The binder covered a mixed surface on a bacterial peptidase M41 domain-containing protein: an exposed strand, the helices beside it and the loops around them. All structures and binding outcomes described here were computed, and none was measured.

Target sequence: MAELEESIERVIAGPERKSRVISDEEKRIVAYHESGHTLVAAILPNTDPVHKVSIIARGAAALGYTLQLPTEDKYLTKESEILDTLCVLLAGRAAEEIIFNELSTGAQNDVERVTKLARNYVCKFGMSKTLGPQTFGRQQGNIFLGHDLVQEKEFSEKTAIEIDSEVSKIIKESYAKAKSLIEKNRDKLELLAKKLEEDEVLEADQILELLNLKKEKKEGSRKNNLVVGKETRQS

Starting binder: SKTRAQKYFLSKAEDLLEEAEEAEDVEAMQEKVKEFFEEMQDLNPNFTFFGLEMIPLLSKQDMVDLVRERVEDLQ

Predicted complex (target, then binder):
């Protein structure tokens, strides 16, 4: 009786009710996704140092993160830092597209953050060259139905379209840059991802070694090898 | 030396770890853990986290381990 009922439930409810076991493919996807973040964060100049990258493949969950830690307190954020951050946020999805020619749902949070940051760049910080130094939209106070209808917008529908267009343009440009960086450094992405799959955690020194950022090959000599996070408290 | 943001998140992660270890309502605690990571990402744009939607799938022990690792990372 119980076995029959369970069989009927599985047929009717579909595979979503089955206990999920992390596949090697899902772990591989997470590893390449996080390696994309790590690679782009490590090579762009206006990012904080990469401290650690980790994946967690436990039971039904495939989790990962890339952690960058600032080396000092900063009270102002530069335009270049925002633009580099947009690239880093998009780098995980870019790695998935380049390596697998397919996207996963795990990047949804990154996409939401990119959209929010790009809108702030345009609407809150006034950094769009196209729209100039101004802000758009105000924090809504005590909002209820009638009040919302009166205060919902501070700008015309034409301006709203221009804002959306500018946000879309910035995201598109940042995504193209993230893909270009990953394509040009595909061998390093592969090294990171394979090592991350094996070890599940990579620390800053391991990341720098794998990316060859303390490069032996001539031009990038020791004299020009800047150790991220080695700066003293001079700034 | 730790930045102010790092100190802030370390303090919150330590409190969160204590709550997670003692949690009786695992679902409520999973939501608190998810909110912590969302706040960390909002206030520190250089932190990225894959699979936030999967936090409610974590067992209590995996959730505790996740938070503990963040305490260790921020120390």
């Amino acid at each position: 009786m119980a076995e029959l009922e369970e069989s009927i439930e599985r047929v009717i409810a579909g595979p979503e009710r089955k206990s999920r076991v992390i596949s090697d493919e899902e772990k591989r996807i997470v590893a390449y996704h996080e390696s994309g973040h790590t690679l782009v964060a490590a090579i762009l100049p206006n990012t904080d140092p990469v401290h650690k990258v980790s994946i967690i493949a436990r039971g039904a969950a495939a989790l990962g993160y890339t952690l960058q830690l600032p080396t000092e307190d900063k009270y102002l954020t530069k335009e270049s830092e925002i633009l580099d951050t947009l690239c880093v946020l998009l780098a995980g999805r870019a790695a998935e597209e380049i390596i697998f020619n397919e996207l996963s749902t795990g990047a949804q949070n990154d996409v939401e953050r990119v959209t929010k940051l790009a809108r702030n760049y345009v609407c809150k910080f006034g950094m769009s060259k196209t729209l100039g130094p101004q802000t758009f939209g105000r924090q809504q106070g005590n909002i209820f139905l009638g009040h919302d209808l009166v205060q919902e917008k501070e700008f015309s529908e034409k301006t709203a379209i221009e804002i959306d267009s500018e946000v879309s343009k910035i995201i598109k440009e940042s995504y193209a840059k993230a893909k270009s960086l990953i394509e040009k450094n595909r061998d390093k992405l592969e090294l990171l991802a394979k090592k991350l799959e094996e070890d599940e955690v990579l620390e800053a020194d391991q990341i720098l070694e794998l990316l060859n950022l303390k490069k032996e090959k001539k031009e990038g000599s020791r004299k020009n090898n800047l150790v991220v996070g080695k700066e003293t408290r001079q700034s | 030396s730790k930045t102010r943001a790092q100190k802030y998140f370390l303090s919150k992660a330590e409190d969160l770890l204590e709550e997670a270890e003692e949690a009786e309502d695992v679902e409520a605690m999973q939501e608190k853990v998810k909110e912590f990571f969302e706040e960390m990402q909002d206030l520190n744009p250089n932190f990225t986290f894959f699979g936030l939607e999967m936090i409610p799938l974590l067992s209590k022990q995996d959730m505790v381990d996740l938070v503990r690792e963040r305490v260790e990372d921020l120390q």

In the starting model, a binder loop paired its backbone with target G64 and T66, while the flanking helices reached target Y65 and R113. Each round mutated the best design so far, called the reference.

## Round 1: Loop and helices 3 and 4

N46T+L57E+R70I produced a large predicted gain and became the reference. In the binder's loop, T46 gave up asparagine's hydrogen bonds to target D48 and T85 but still rested on Q68. I70 packed against target Y65 without arginine's hydrogen bond, and binder E69 now touched that ring and bonded to target S54. Position 57 had little contact before or after. A nonpolar neighbour may suit the tyrosine, though the credit could not be divided.

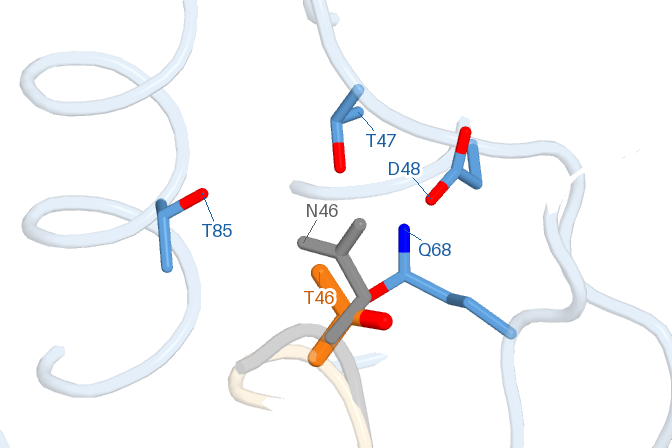
N46T near target D48, Q68 and T85, with the old side chain gray, the new one orange and target residues blue. Here and below, any dashes link polar atoms that lie close in one sampled model; some don't hold up in repeat predictions, and the text doesn't count them.

## Round 2: N-terminus and helix 4

With T3K+D62Q, the modelled interaction got weaker. K3 kept threonine's contacts with the target's P70–D73 loop and added T71 and a backbone hydrogen bond, while Q62 settled against target R58. However, binder R4 lost its packing and backbone bond to target D73, so the new contacts may have displaced better ones.

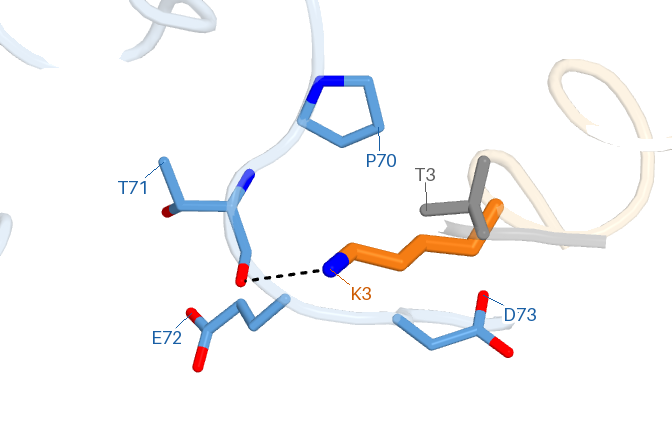
T3K beside target P70, T71, E72 and D73.

## Round 3: Helices 2 and 4

Q41M+L66Y ranked lower than the reference. Methionine lay against target N109 and R113 but could not reproduce glutamine's side-chain hydrogen bonds to them. Y66 reached target L63 and Y65, while binder F49 lost contact with L63, possibly through crowding. Either mutation could have been responsible.

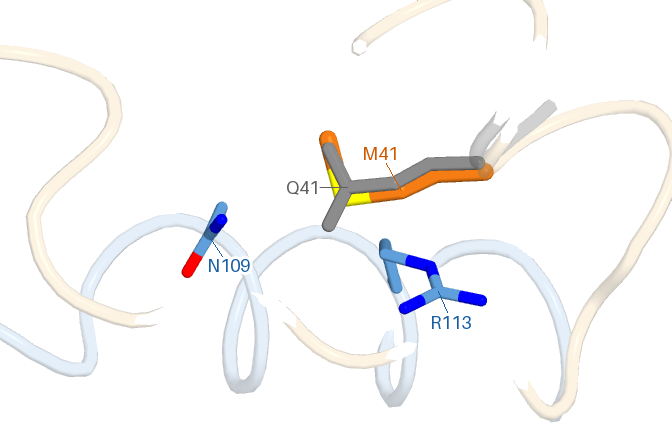
Q41M with target N109 and R113.

## Round 4: Loop position 48

T48M left the ranking essentially unchanged and was not kept. Like threonine, methionine touched target H37 and paired its backbone with T66, but it also reached Q68, V88 and L89. There was evidently room for a longer side chain, yet filling it brought no predicted benefit.

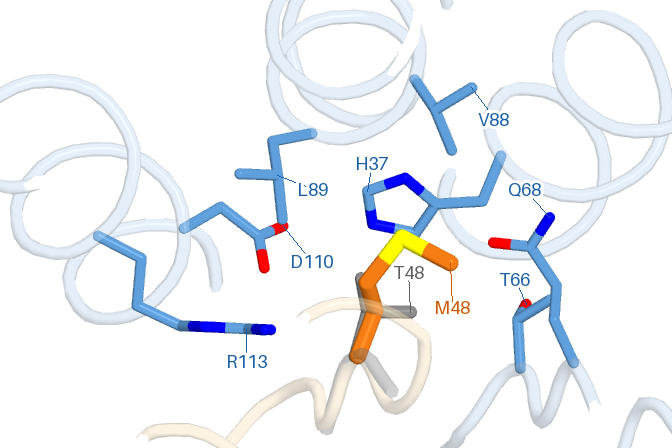
T48M among target H37, T66, Q68, V88 and L89.

## Round 5: Helix 3

M54K was computed to be favorable and was carried forward. Both side chains packed on target A61, and binder Q41 lost a side-chain hydrogen bond to target R113, so the contacts did not explain the gain. Lysine may simply suit a partly exposed site, offering a hydrocarbon stem for packing and a charged tip for water.

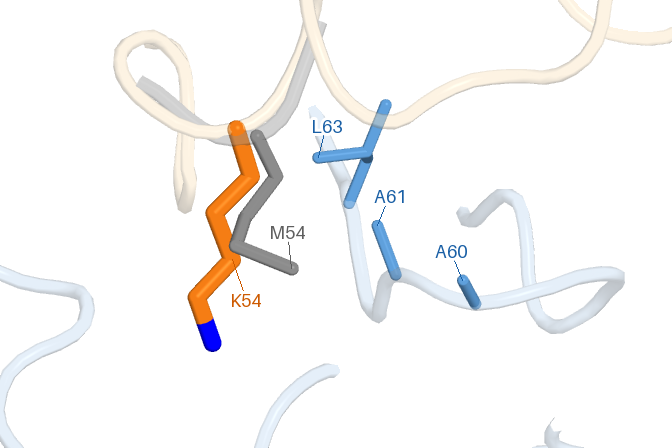
M54K next to target A60, A61 and L63.

## Round 6: Helices 2 and 4

Q41L+R68E made no appreciable difference to the prediction, and the reference stood. Leucine lost glutamine's hydrogen bond to target N109 but preserved the packing and backbone bond to R113. Binder position 68 had no lasting target contact with either charge. The bond from residue 41 to N109 therefore seemed dispensable here.

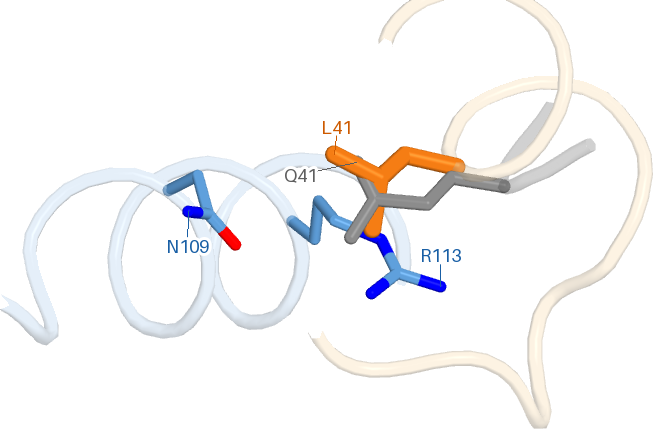
Q41L alongside target N109 and R113.

## Round 7: Helix 1 and the loop

The modelled interaction got stronger with F9L+N44L, which became the reference. Binder position 9 stayed clear of the target. N44 had bonded to the backbone of target Q68, whereas L44 packed on L69 and P70, nonpolar partners well matched to leucine. Nearby, binder D42 formed a salt bridge with target R113, and binder T46 gained a hydrogen bond to Q68 and packing on T85. The loop appeared to have reseated, though an indirect contribution from F9L remained possible.

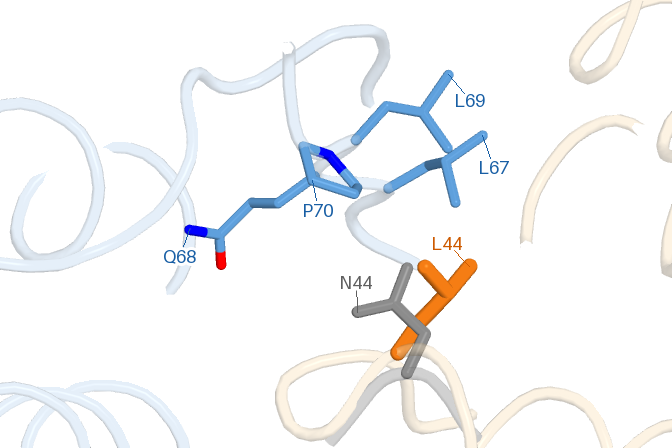
N44L by target Q68, L69 and P70.

## Round 8: Loop and helices 3 and 4

T46S+E57I+L66G caused a large predicted loss. Lacking threonine's methyl group, S46 still touched target Q68 but lost the hydrogen bond to it and the packing on T85 and V88. G66 abandoned target I56, and I57 found no stable partner. Binder D42 also lost its salt bridge. Thinner packing at two sites was a plausible cause, and glycine may additionally have destabilized helix 4.

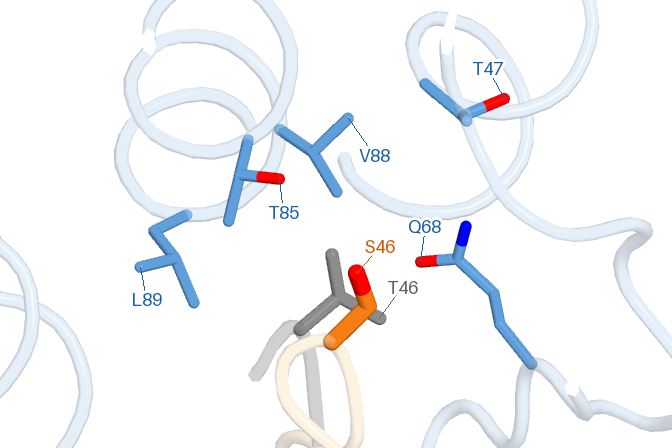
T46S near target Q68, T85 and V88.

## Round 9: Helix 2 and the loop

Q41D+T48N ranked far lower. D41 gained a salt bridge to target R113, but binder D42 lost its own. In this reference, binder T48 packed on target N109, D110 and R113 and hydrogen-bonded to D110; N48 instead touched H37, paired its backbone with T66 and bonded to R113. Binder L44 also left target L69. The new polar contacts apparently did not repay this rearrangement.

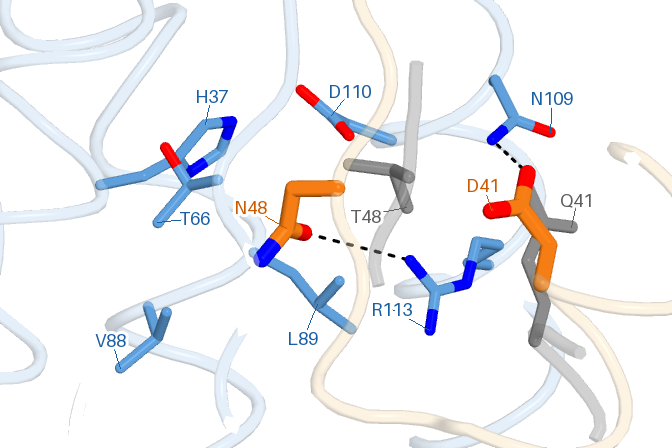
T48N and Q41D with target H37, T66, N109, D110 and R113.

## Round 10: Helix 2, loop and helix 4

Q41M+L44G+I70M was computed to be unfavorable. G44 had no side chain to cover target L69 and P70, M41 lost the hydrogen bond to target N109, and M70 stayed on target Y65 as isoleucine had. Since removing the N109 bond had been tolerated earlier, the missing leucine was a reasonable suspect, although it was not tested alone.

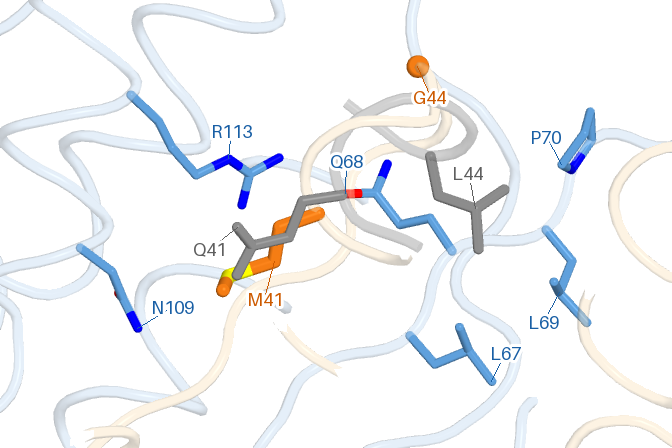
Q41M and L44G near target L69, P70, N109 and R113.

## Round 11: N-terminus, loop and helix 4

A predicted loss followed T3S+F50T+I70F. Binder F50 had nestled among target I29, V30, H33, A62, G64 and G106. Threonine kept the backbone pairing with G64 and added hydrogen bonds to H33 and E34, but vacated much of this pocket. S3 let go of target E72 and D73, while F70 remained on Y65. The added bonds may have been poor compensation for the lost ring.

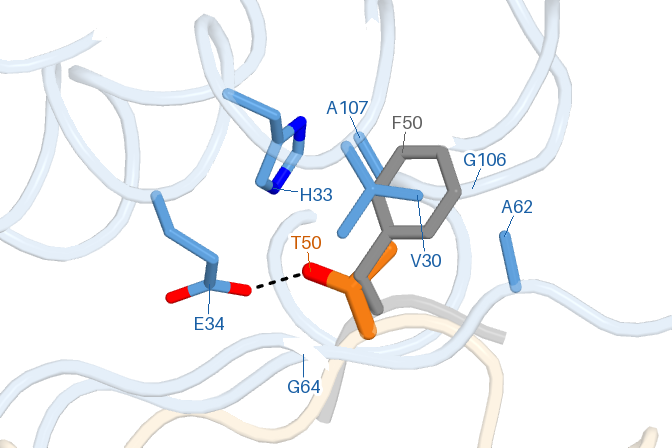
F50T among target V30, H33, E34, G64 and G106.

## Round 12: Loop positions 44 and 45

L44A+P45L weakened the modelled interaction. Binder P45 had only grazed target T85 and L89, whereas leucine packed on both, along with Q68 and V88. Alanine, however, no longer engaged target L69 and P70. Shortening residue 44 again accompanied a loss, though removing proline's rigidity could also have mattered.

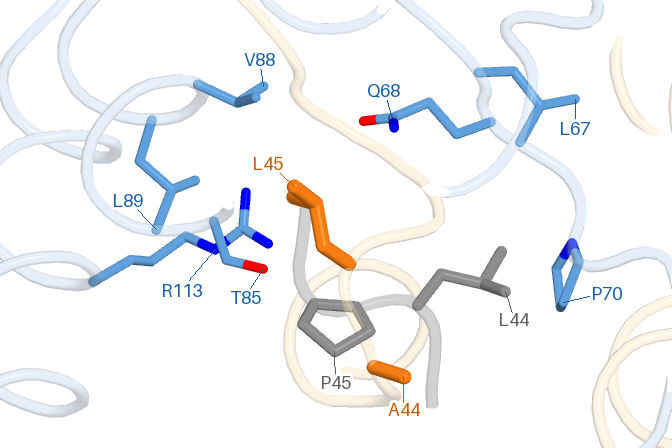
P45L and L44A beside target Q68, P70, T85, V88 and L89.

## Round 13: Loop position 47

F47W ranked about level with the reference and was set aside. Tryptophan lay on target Y65 and L67 just as phenylalanine had, while neighbouring contacts were gained and lost. This face of the strand seemed to accept either aromatic ring.

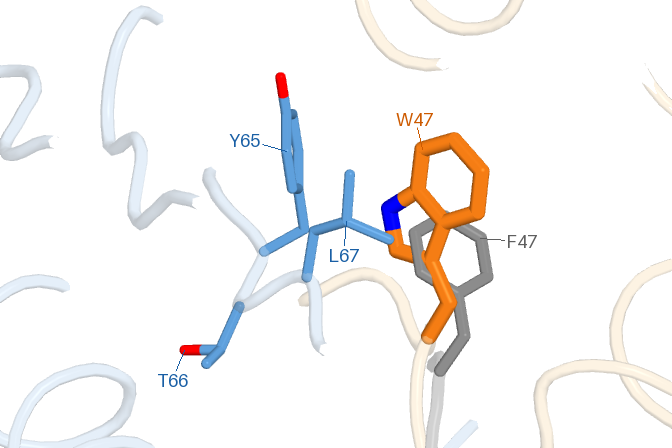
F47W against target Y65 and L67.

## Round 14: Helices 2 and 4

Q41N+D73N gave a predicted loss. Binder N73 retained hydrogen bonds to target H51 and Y65, but aspartate's salt bridge with K52 became a hydrogen bond from a neutral amide. N41 bonded to target N109 and R113, while binder D42 lost its bridge to R113. Reduced charge pairing offered a likely explanation.

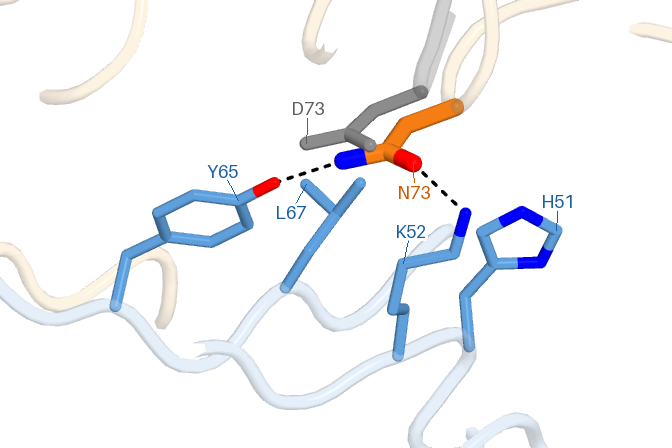
D73N in the binder with target H51, K52, Y65 and L67.

## Round 15: N-terminus, loop and helix 4

T3I+F50Q+E69W ranked lower. Q50 preserved the backbone pairing with target G64 but lost phenylalanine's packing on I29 and A62. W69 traded glutamate's hydrogen bonds to target S54 and Y65 for contact with I56 and R233. I3 touched the same target residues as threonine, although binder R4 loosened its hold on target D73. Any of these could have contributed.

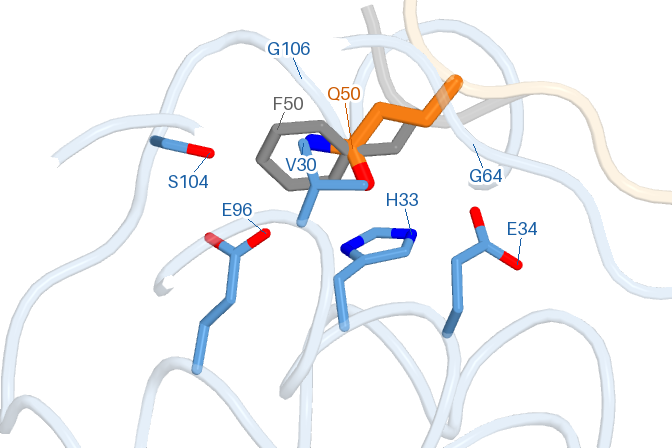
F50Q near target V30, H33, G64 and G106.

## What the predictions favored

The best design came from round 7 and carried F9L+N44L+N46T+M54K+L57E+R70I. It ranked far above the start, with a confidently predicted interface.

Final binder: SKTRAQKYLLSKAEDLLEEAEEAEDVEAMQEKVKEFFEEMQDLLPTFTFFGLEKIPELSKQDMVDLVREIVEDLQ

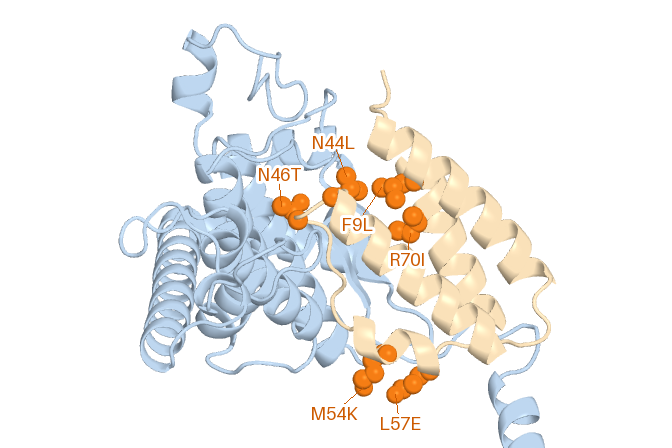
The whole final complex, with the target pale blue, the binder pale orange and side chains that differ from the start as orange spheres.

The predictions favored a binder loop paired with the target's strand and anchored by well-fitted side chains: leucine at 44 on target L69 and P70, threonine at 46 against Q68, T85 and V88, an aromatic ring at 47 over Y65 and L67, and phenylalanine at 50 in the pocket by V30 and H33. In helix 4, the favored design placed L66 on target I56 and I70 on target Y65, and lysine outranked methionine at 54 in helix 3.

Complementary polar groups surrounded this packing. Binder D42 and D73 paired with target R113 and K52, binder R4 with target D73, binder T48 with target D110, and binder E69 with target S54 and Y65.

The models argued against shrinking binder residues 44, 46 or 66, putting a polar side chain at 50, or disturbing the salt bridges, although these lessons came from combined mutations. Extra bulk at 47 or 48 brought no predicted gain.